# Minibinder substitutions against a molybdopterin synthase sulfur carrier subunit

The target was the molybdopterin synthase sulfur carrier subunit from Psychrobacter.

Target sequence: MSITDATMDINILYFAGLADEAKCHEEKVTVRQSLSLTGLYEHLSQKHRFSRPQSQLRVAVNDYFVKWNEAIYDGDNVVFILPVAGG

Starting binder: NKSKKFKKKSKKEAIKKLMQMFRSILSMARILRRLKEEDDESPEDRKLLKQLERMLQREIEKFVEFYYSLEEVLDEEEREIFRKMFKEILEEQ

Folding the sequences together gives this model.
């Protein structure tokens, strides 16, 4: 068995406009354990054709805002958030 | 043809959507609570917090509106589940 075949399950939560674009509020994905948060967003953005680049978003893991280089692990809850200007 | 006879109750799918909205709202509420607890007084963080609070309130309004669009077709047990979900959202704020 090769380490390169190891996977993890990540629980994705979508909020507001991203939920509209994904047409769902939550999704579980199975990805390689080496996948970064940046890589995760790129994958999901391609899948759902999200309109906004990563640079406009914040990301939270297990209810805490994190930097995009934060490691993620099996079972983590990841939320992508597009802050709306105005108001 | 025959594959279309399967259509499941729209009520079940609507309740599933309601549950998913609830979980997303609850997660955002927790994120906001933790952001408020951080010892960071920068103007950028205060602006972000206000933006996210407005977004959260708008999503809660959508959740409540969606619930009321279903209310007359829900049974009492299902309505009680909603009341518990709403109470939980309020407790996180």
């Amino acid at each position: 068995m090769s380490i390169t075949d190891a996977t993890m399950d990540i629980n994705i939560l979508y909020f507001a406009g991203l939920a509209d674009e994904a047409k769902c509020h939550e999704e579980k994905v199975t990805v390689r354990q080496s996948l970064s948060l940046t890589g995760l967003y790129e994958h999901l953005s391609q899948k759902h054709r999200f309109s906004r680049p990563q640079s406009q978003l914040r990301v939270a893991v297990n209810d805490y805002f994190v930097k995009w280089n934060e490691a993620i692990y099996d079972g983590d809850n990841v939320v992508f958030i597009l802050p709306v200007a105005g108001g | 043809n025959k594959s279309k006879k399967f259509k499941k109750k729209s009520k079940k799918e609507a309740i599933k959507k309601l549950m998913q909205m609830f979980r997303s709202i609850l997660s955002m509420a927790r994120i906001l609570r933790r952001l408020k607890e951080e010892d960071d007084e920068s103007p950028e963080d205060r602006k972000l917090l206000k933006q996210l609070e407005r977004m959260l309130q708008r999503e809660i309004e959508k959740f409540v509106e969606f619930y009321y669009s279903l209310e007359e077709v829900l049974d009492e047990e299902e309505r009680e589940i909603f009341r518990k979900m709403f109470k939980e959202i309020l407790e996180e704020q």

Nothing here rests on binding measurements, as every structure and effect is a prediction.

## Helix 2 and the far end of helix 1

With E to K at position 59, in helix 2, the binder was predicted to bind far less avidly than the starting design. The glutamate had rested against target F15 and A16, while the lysine candidate could not be placed reliably on the target. There were thus no new contacts to examine, though a positive charge beside this nonpolar patch was a plausible culprit.

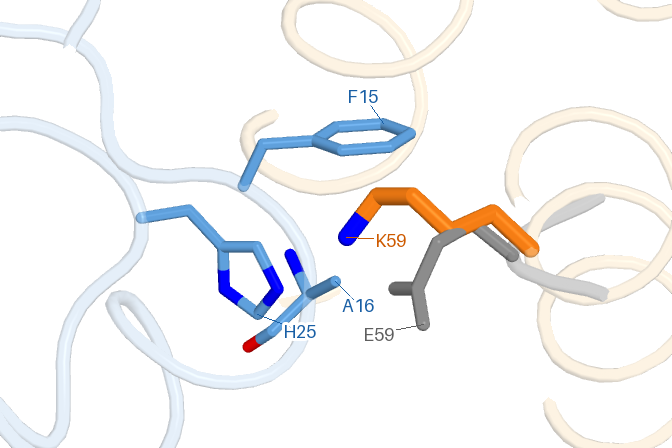
E to K at binder position 59, overlaid on the earlier design's pose near target F15, A16 and H25, with the old side chain gray, the new one orange and target residues blue. Here and below, any dashes link polar atoms that lie close in one sampled model; a bond that most other predictions lack is treated as absent in the text.

What R to N at position 34 produced was tighter predicted binding. This helix 1 arginine had lain against target D63 and Y64 and hydrogen bonded to Y64. Asparagine stayed against Y64 but bonded to the backbone of D63, while binder S27 lost its own hydrogen bond to D63. A compact amide may have been cheaper to hold in place than a long, flexible arginine. This candidate became the running best, and N34 was carried forward.

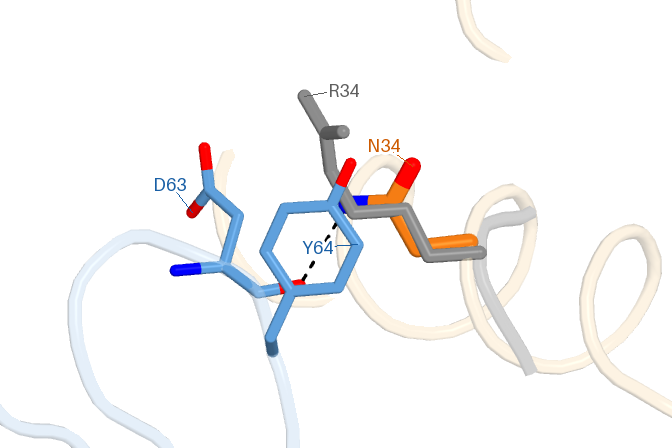
R to N at binder position 34, with target D63 and Y64.

Where R to N at position 58 was made, in the binder's helix 2, predicted affinity was roughly preserved. The arginine had only grazed G86 and G87 at the target's C terminus, and asparagine made no lasting contact. There was apparently little to lose, and the running best stayed as it was.

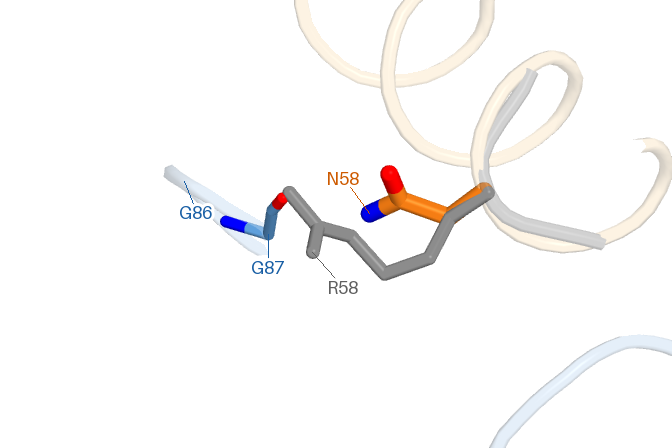
R to N at binder position 58, with target G86 and G87.

## Along helix 1 and across to helix 2

In the candidate with Q to H at position 20, computed recognition of the target was poorer than in the running best. Both side chains lay against target E26 from helix 1, and binder S27 even regained its hydrogen bond to target D63. The contacts did not explain the decline, although a rigid ring may have suited this spot less well than a flexible amide.

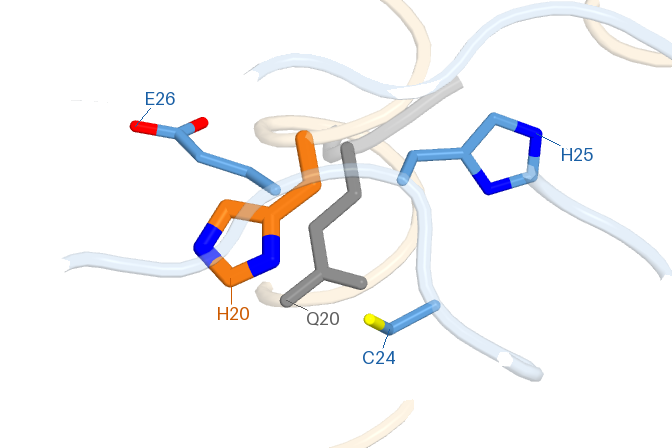
Q to H at binder position 20, with target C24, H25 and E26.

With A to Q at position 29, the binder was expected to bind much as before. Neither residue at this helix 1 position made steady contact with the target. The neighboring binder R30 gained a salt bridge to target D63, without an evident benefit, and the substitution was not kept.

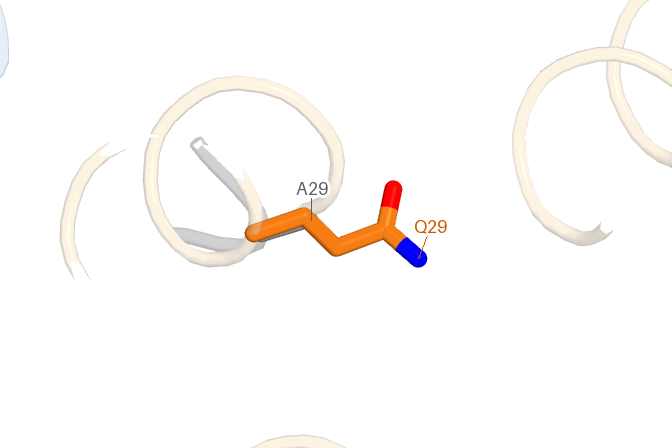
A to Q at binder position 29, with no target residue near enough to be drawn.

What M to I at position 55 produced was essentially unaltered binding in the model. From helix 2, methionine had reached target F15, P83 and V84. The shorter, branched isoleucine kept the first two and lost V84. Meanwhile binder I31 and L52 both picked up target I81, and L52 also met P83. The hydrophobic contacts seemed to have been redistributed for an even trade, so M55 stayed.

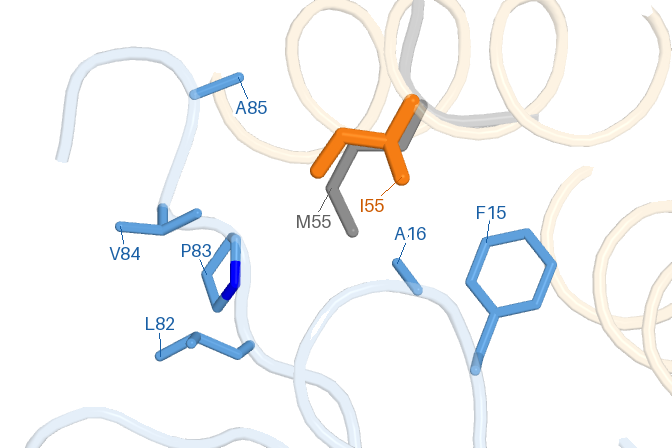
M to I at binder position 55, with target F15, A16 and L82 through A85.

Where R to E at position 23 was made, predicted affinity slipped. This helix 1 arginine had formed a salt bridge with target E26, which the new glutamate merely brushed. Replacing an attractive pair with two negative charges was the likely cause. Binder R30 gained a salt bridge to target D63, but that did not make up the difference.

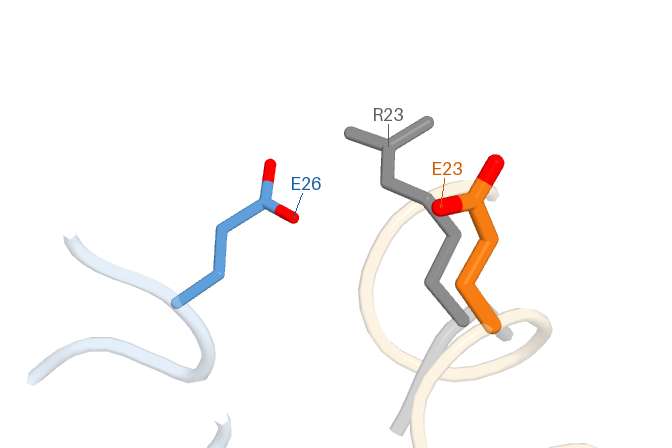
R to E at binder position 23, with target E26.

In the candidate with M to W at position 28, modelled recognition was far poorer than in the running best. Like methionine, tryptophan sat against target F15 and I81 from the middle of helix 1. Elsewhere, binder S27 and R30 gained polar bonds to target D63 and binder I31 reached target I81, while binder Q51 lost target V84.

Those contacts alone would hardly have suggested such a drop. My reading was that a flexible methionine could conform to this hydrophobic surface, whereas the bulky, rigid indole spoiled the fit.

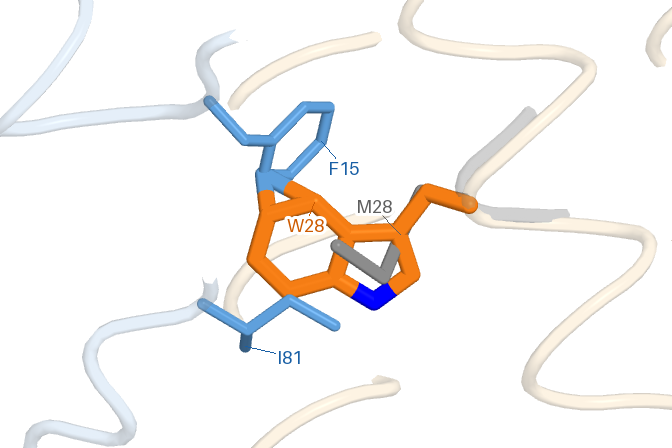
M to W at binder position 28, with target F15 and I81.

With E to L at position 59, the binder was predicted to bind about as avidly as the running best. Leucine kept target F15 but lost A16. Binder M21 and S24 left target H25, and S24 lost its hydrogen bond to the target's Y14 backbone. In exchange, binder Q20 met target H25, binder S24 met target F15, and binder D45 formed a salt bridge with the target's R58.

E59 was retained. Since a neutral residue was tolerated, the earlier lysine had probably suffered from adding a positive charge more than from removing a negative one.

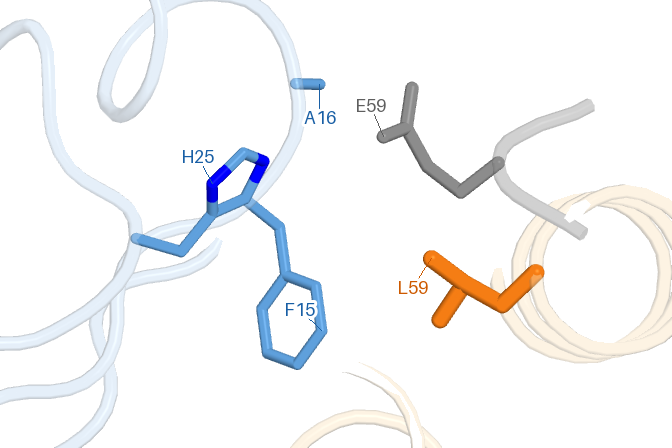
E to L at binder position 59, with target F15, A16 and H25.

## The edges of the interface

What N to S at position 34 produced was weaker predicted binding. Serine made the same kinds of contact as asparagine, a hydrogen bond to the target's D63 backbone and contact with Y64, so the difference was not one of partners. Taken with the arginine result, this suggested a preference for intermediate size, with serine perhaps covering too little of the tyrosine. N34 stayed.

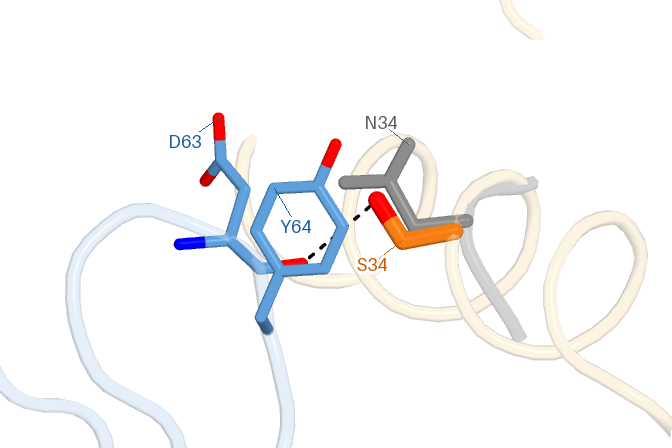
N to S at binder position 34, with target D63 and Y64.

Where Q to M at position 51 was made, computed affinity held about level. This helix 2 glutamine had leaned on target V84, and methionine spread across P83, V84 and A85. A nonpolar side chain was a reasonable match for those residues, but contacts with a probably mobile tail may have been worth little. It was not carried forward.

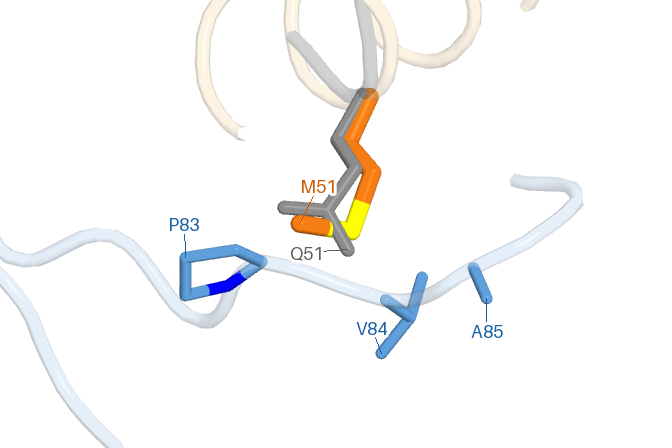
Q to M at binder position 51, with target P83, V84 and A85.

In the candidate with Q to W at position 20, predicted recognition fell below that of the running best. Glutamine had touched target E26, but tryptophan lay against H25 instead. Binder M21 and S24 both lost H25, and S24 lost its bond to the target's Y14 backbone, while binder R30 gained a salt bridge to target D63.

The indole appeared to displace its neighbors. Similar losses had been tolerated with leucine at 59, however, and histidine at 20 had done worse without them, so the common thread may have been a poor fit for aromatic rings here.

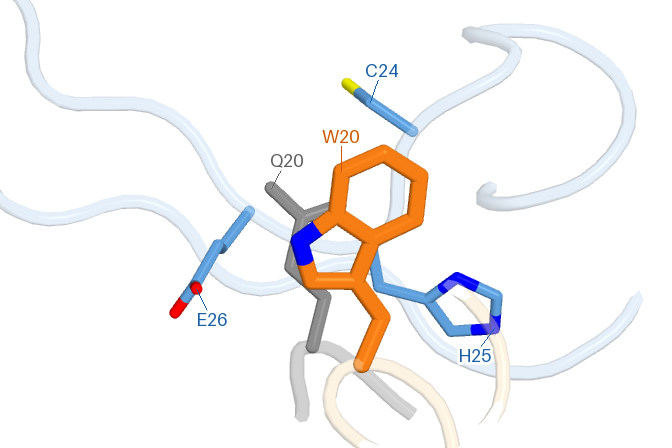
Q to W at binder position 20, with target C24, H25 and E26.

With E to D at position 38, the binder was expected to hold the target much as before. This residue sat in the loop after helix 1, and neither version had a lasting target contact. Shortening the side chain while keeping its charge left the interface as it was, and E38 remained.

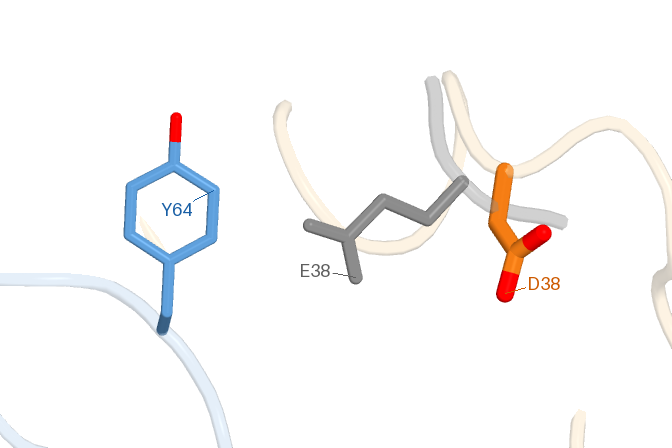
E to D at binder position 38, with target Y64.

What R to E at position 54 produced was little change in modelled binding. The helix 2 arginine had only skimmed target G86 and G87, and glutamate had no steady partner. Unlike position 23, this site had no salt bridge to break, which probably explained why it tolerated a charge reversal. The running best was unchanged.

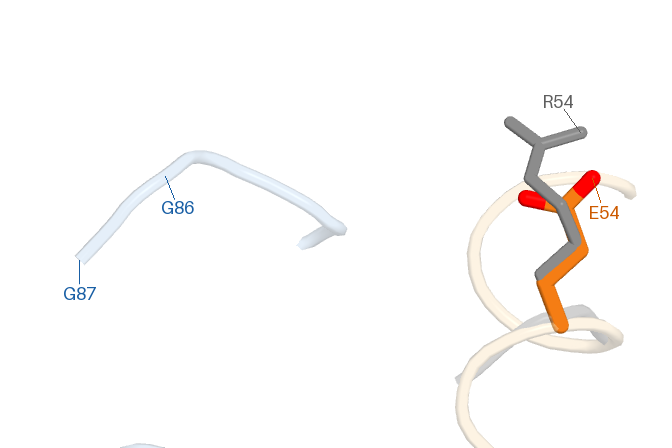
R to E at binder position 54, with target G86 and G87.

Where R to H at position 54 was made, predicted affinity was again about the same. Histidine also gave up the faint contact with the target's terminal glycines and found no replacement. With three quite different side chains performing alike, this position seemed to contribute little, and R54 stayed.

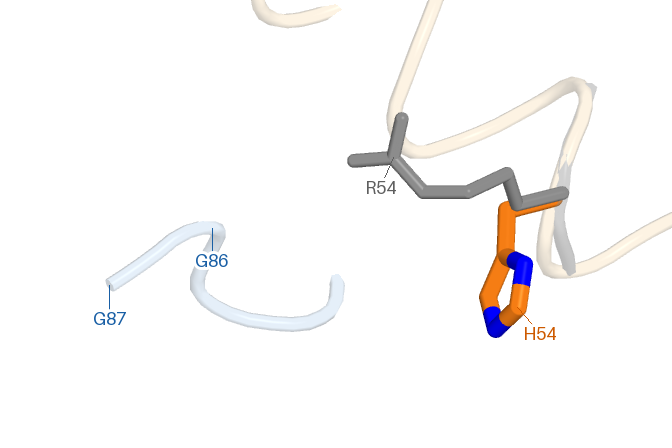
R to H at binder position 54, with target G86 and G87.

## Around target H25 and V84

In the candidate with M to F at position 21, predicted recognition improved over the running best. Both residues lay against target H25 from helix 1, but phenylalanine offered a flat, rigid face that may have matched the histidine ring better.

Binder S27 also regained its hydrogen bond to target D63, and binder Q51 no longer nestled against target V84. The S27 bond had appeared in poorer candidates too, so it was unlikely to be the whole explanation. This became the running best, carrying both F21 and N34.

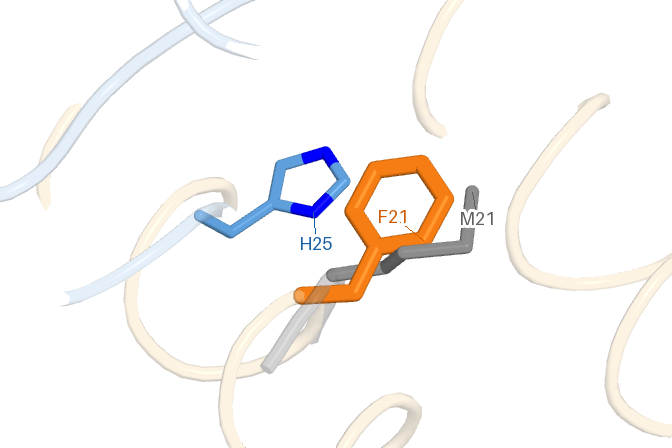
M to F at binder position 21, with target H25.

With S to N at position 24, the binder was predicted to bind less avidly. This helix 1 serine had touched target H25 and hydrogen bonded to the backbone of Y14. Asparagine kept both interactions, reached target L13 and added a bond to the H25 backbone. Further along, binder S27 lost its bond to target D63 as binder R30 gained a salt bridge there.

The added contacts did not account for the result. Possibly the larger side chain crowded a place where the helix ran close to the target's backbone. S24 was retained.

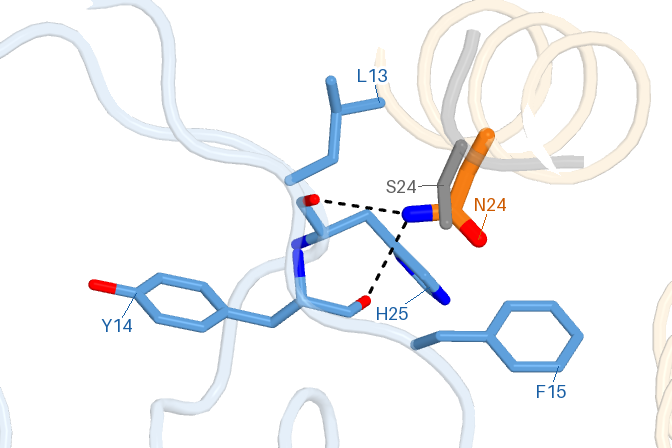
S to N at binder position 24, with target L13, Y14, F15 and H25.

What Q to K at position 51 produced was practically unaltered predicted binding. In the running best, glutamine hydrogen bonded to the backbone of target V84. Lysine instead bonded to the backbone of P83 and rested against that residue, while binder M55 lost contact with V84. One backbone bond seemed about as good as the other, and Q51 stayed.

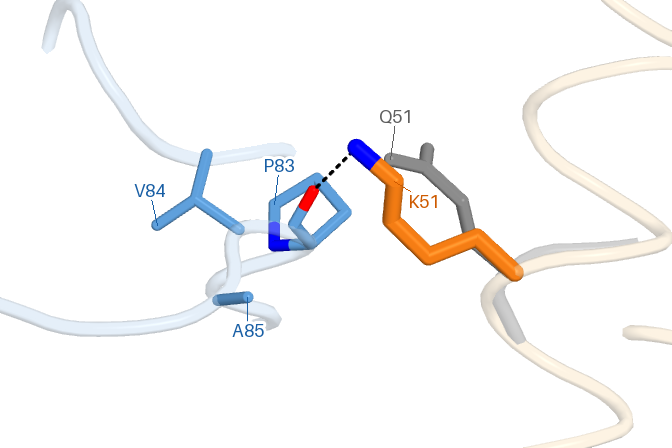
Q to K at binder position 51, with target P83, V84 and A85.

## The interface as a whole

The best design overall carried two substitutions, R to N at position 34 and M to F at position 21. It was predicted to bind far better than the starting design, with a confidently modelled interface.

Final binder: NKSKKFKKKSKKEAIKKLMQFFRSILSMARILRNLKEEDDESPEDRKLLKQLERMLQREIEKFVEFYYSLEEVLDEEEREIFRKMFKEILEEQ

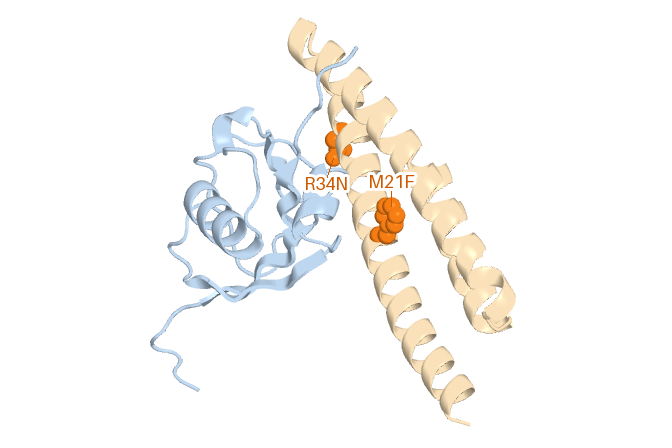
The final complex, with the target pale blue, the binder pale orange and the side chains that differ from the start as orange spheres.

The predictions favored a nonpolar center, in which binder M28, I31, L35, L48, L52, M55 and L56 covered a target surface formed largely by F15, A60, F65, V79, I81 and P83. Of these binder positions, only 28 and 55 were varied. Position 55 accepted isoleucine, while 28 strongly preferred methionine to tryptophan.

Around that center, the predictions favored an aromatic residue at binder position 21 against target H25, a positive arginine at 23 opposite target E26, and a small serine at 24 bonding to the target's Y14 backbone. At 34 they favored a medium-sized amide that could bond to the target's D63 backbone while touching Y64. Binder positions 29, 38, 51, 54 and 58 tolerated everything tried there, and 59 accepted glutamate or leucine.

The choices to avoid, on these predictions, were above all lysine at 59 and tryptophan at 28, followed by histidine or tryptophan at 20, glutamate at 23, asparagine at 24, and serine or arginine at 34. Extra contacts were an unreliable guide, and the modelled target appeared to reward side chains whose size and charge matched each site.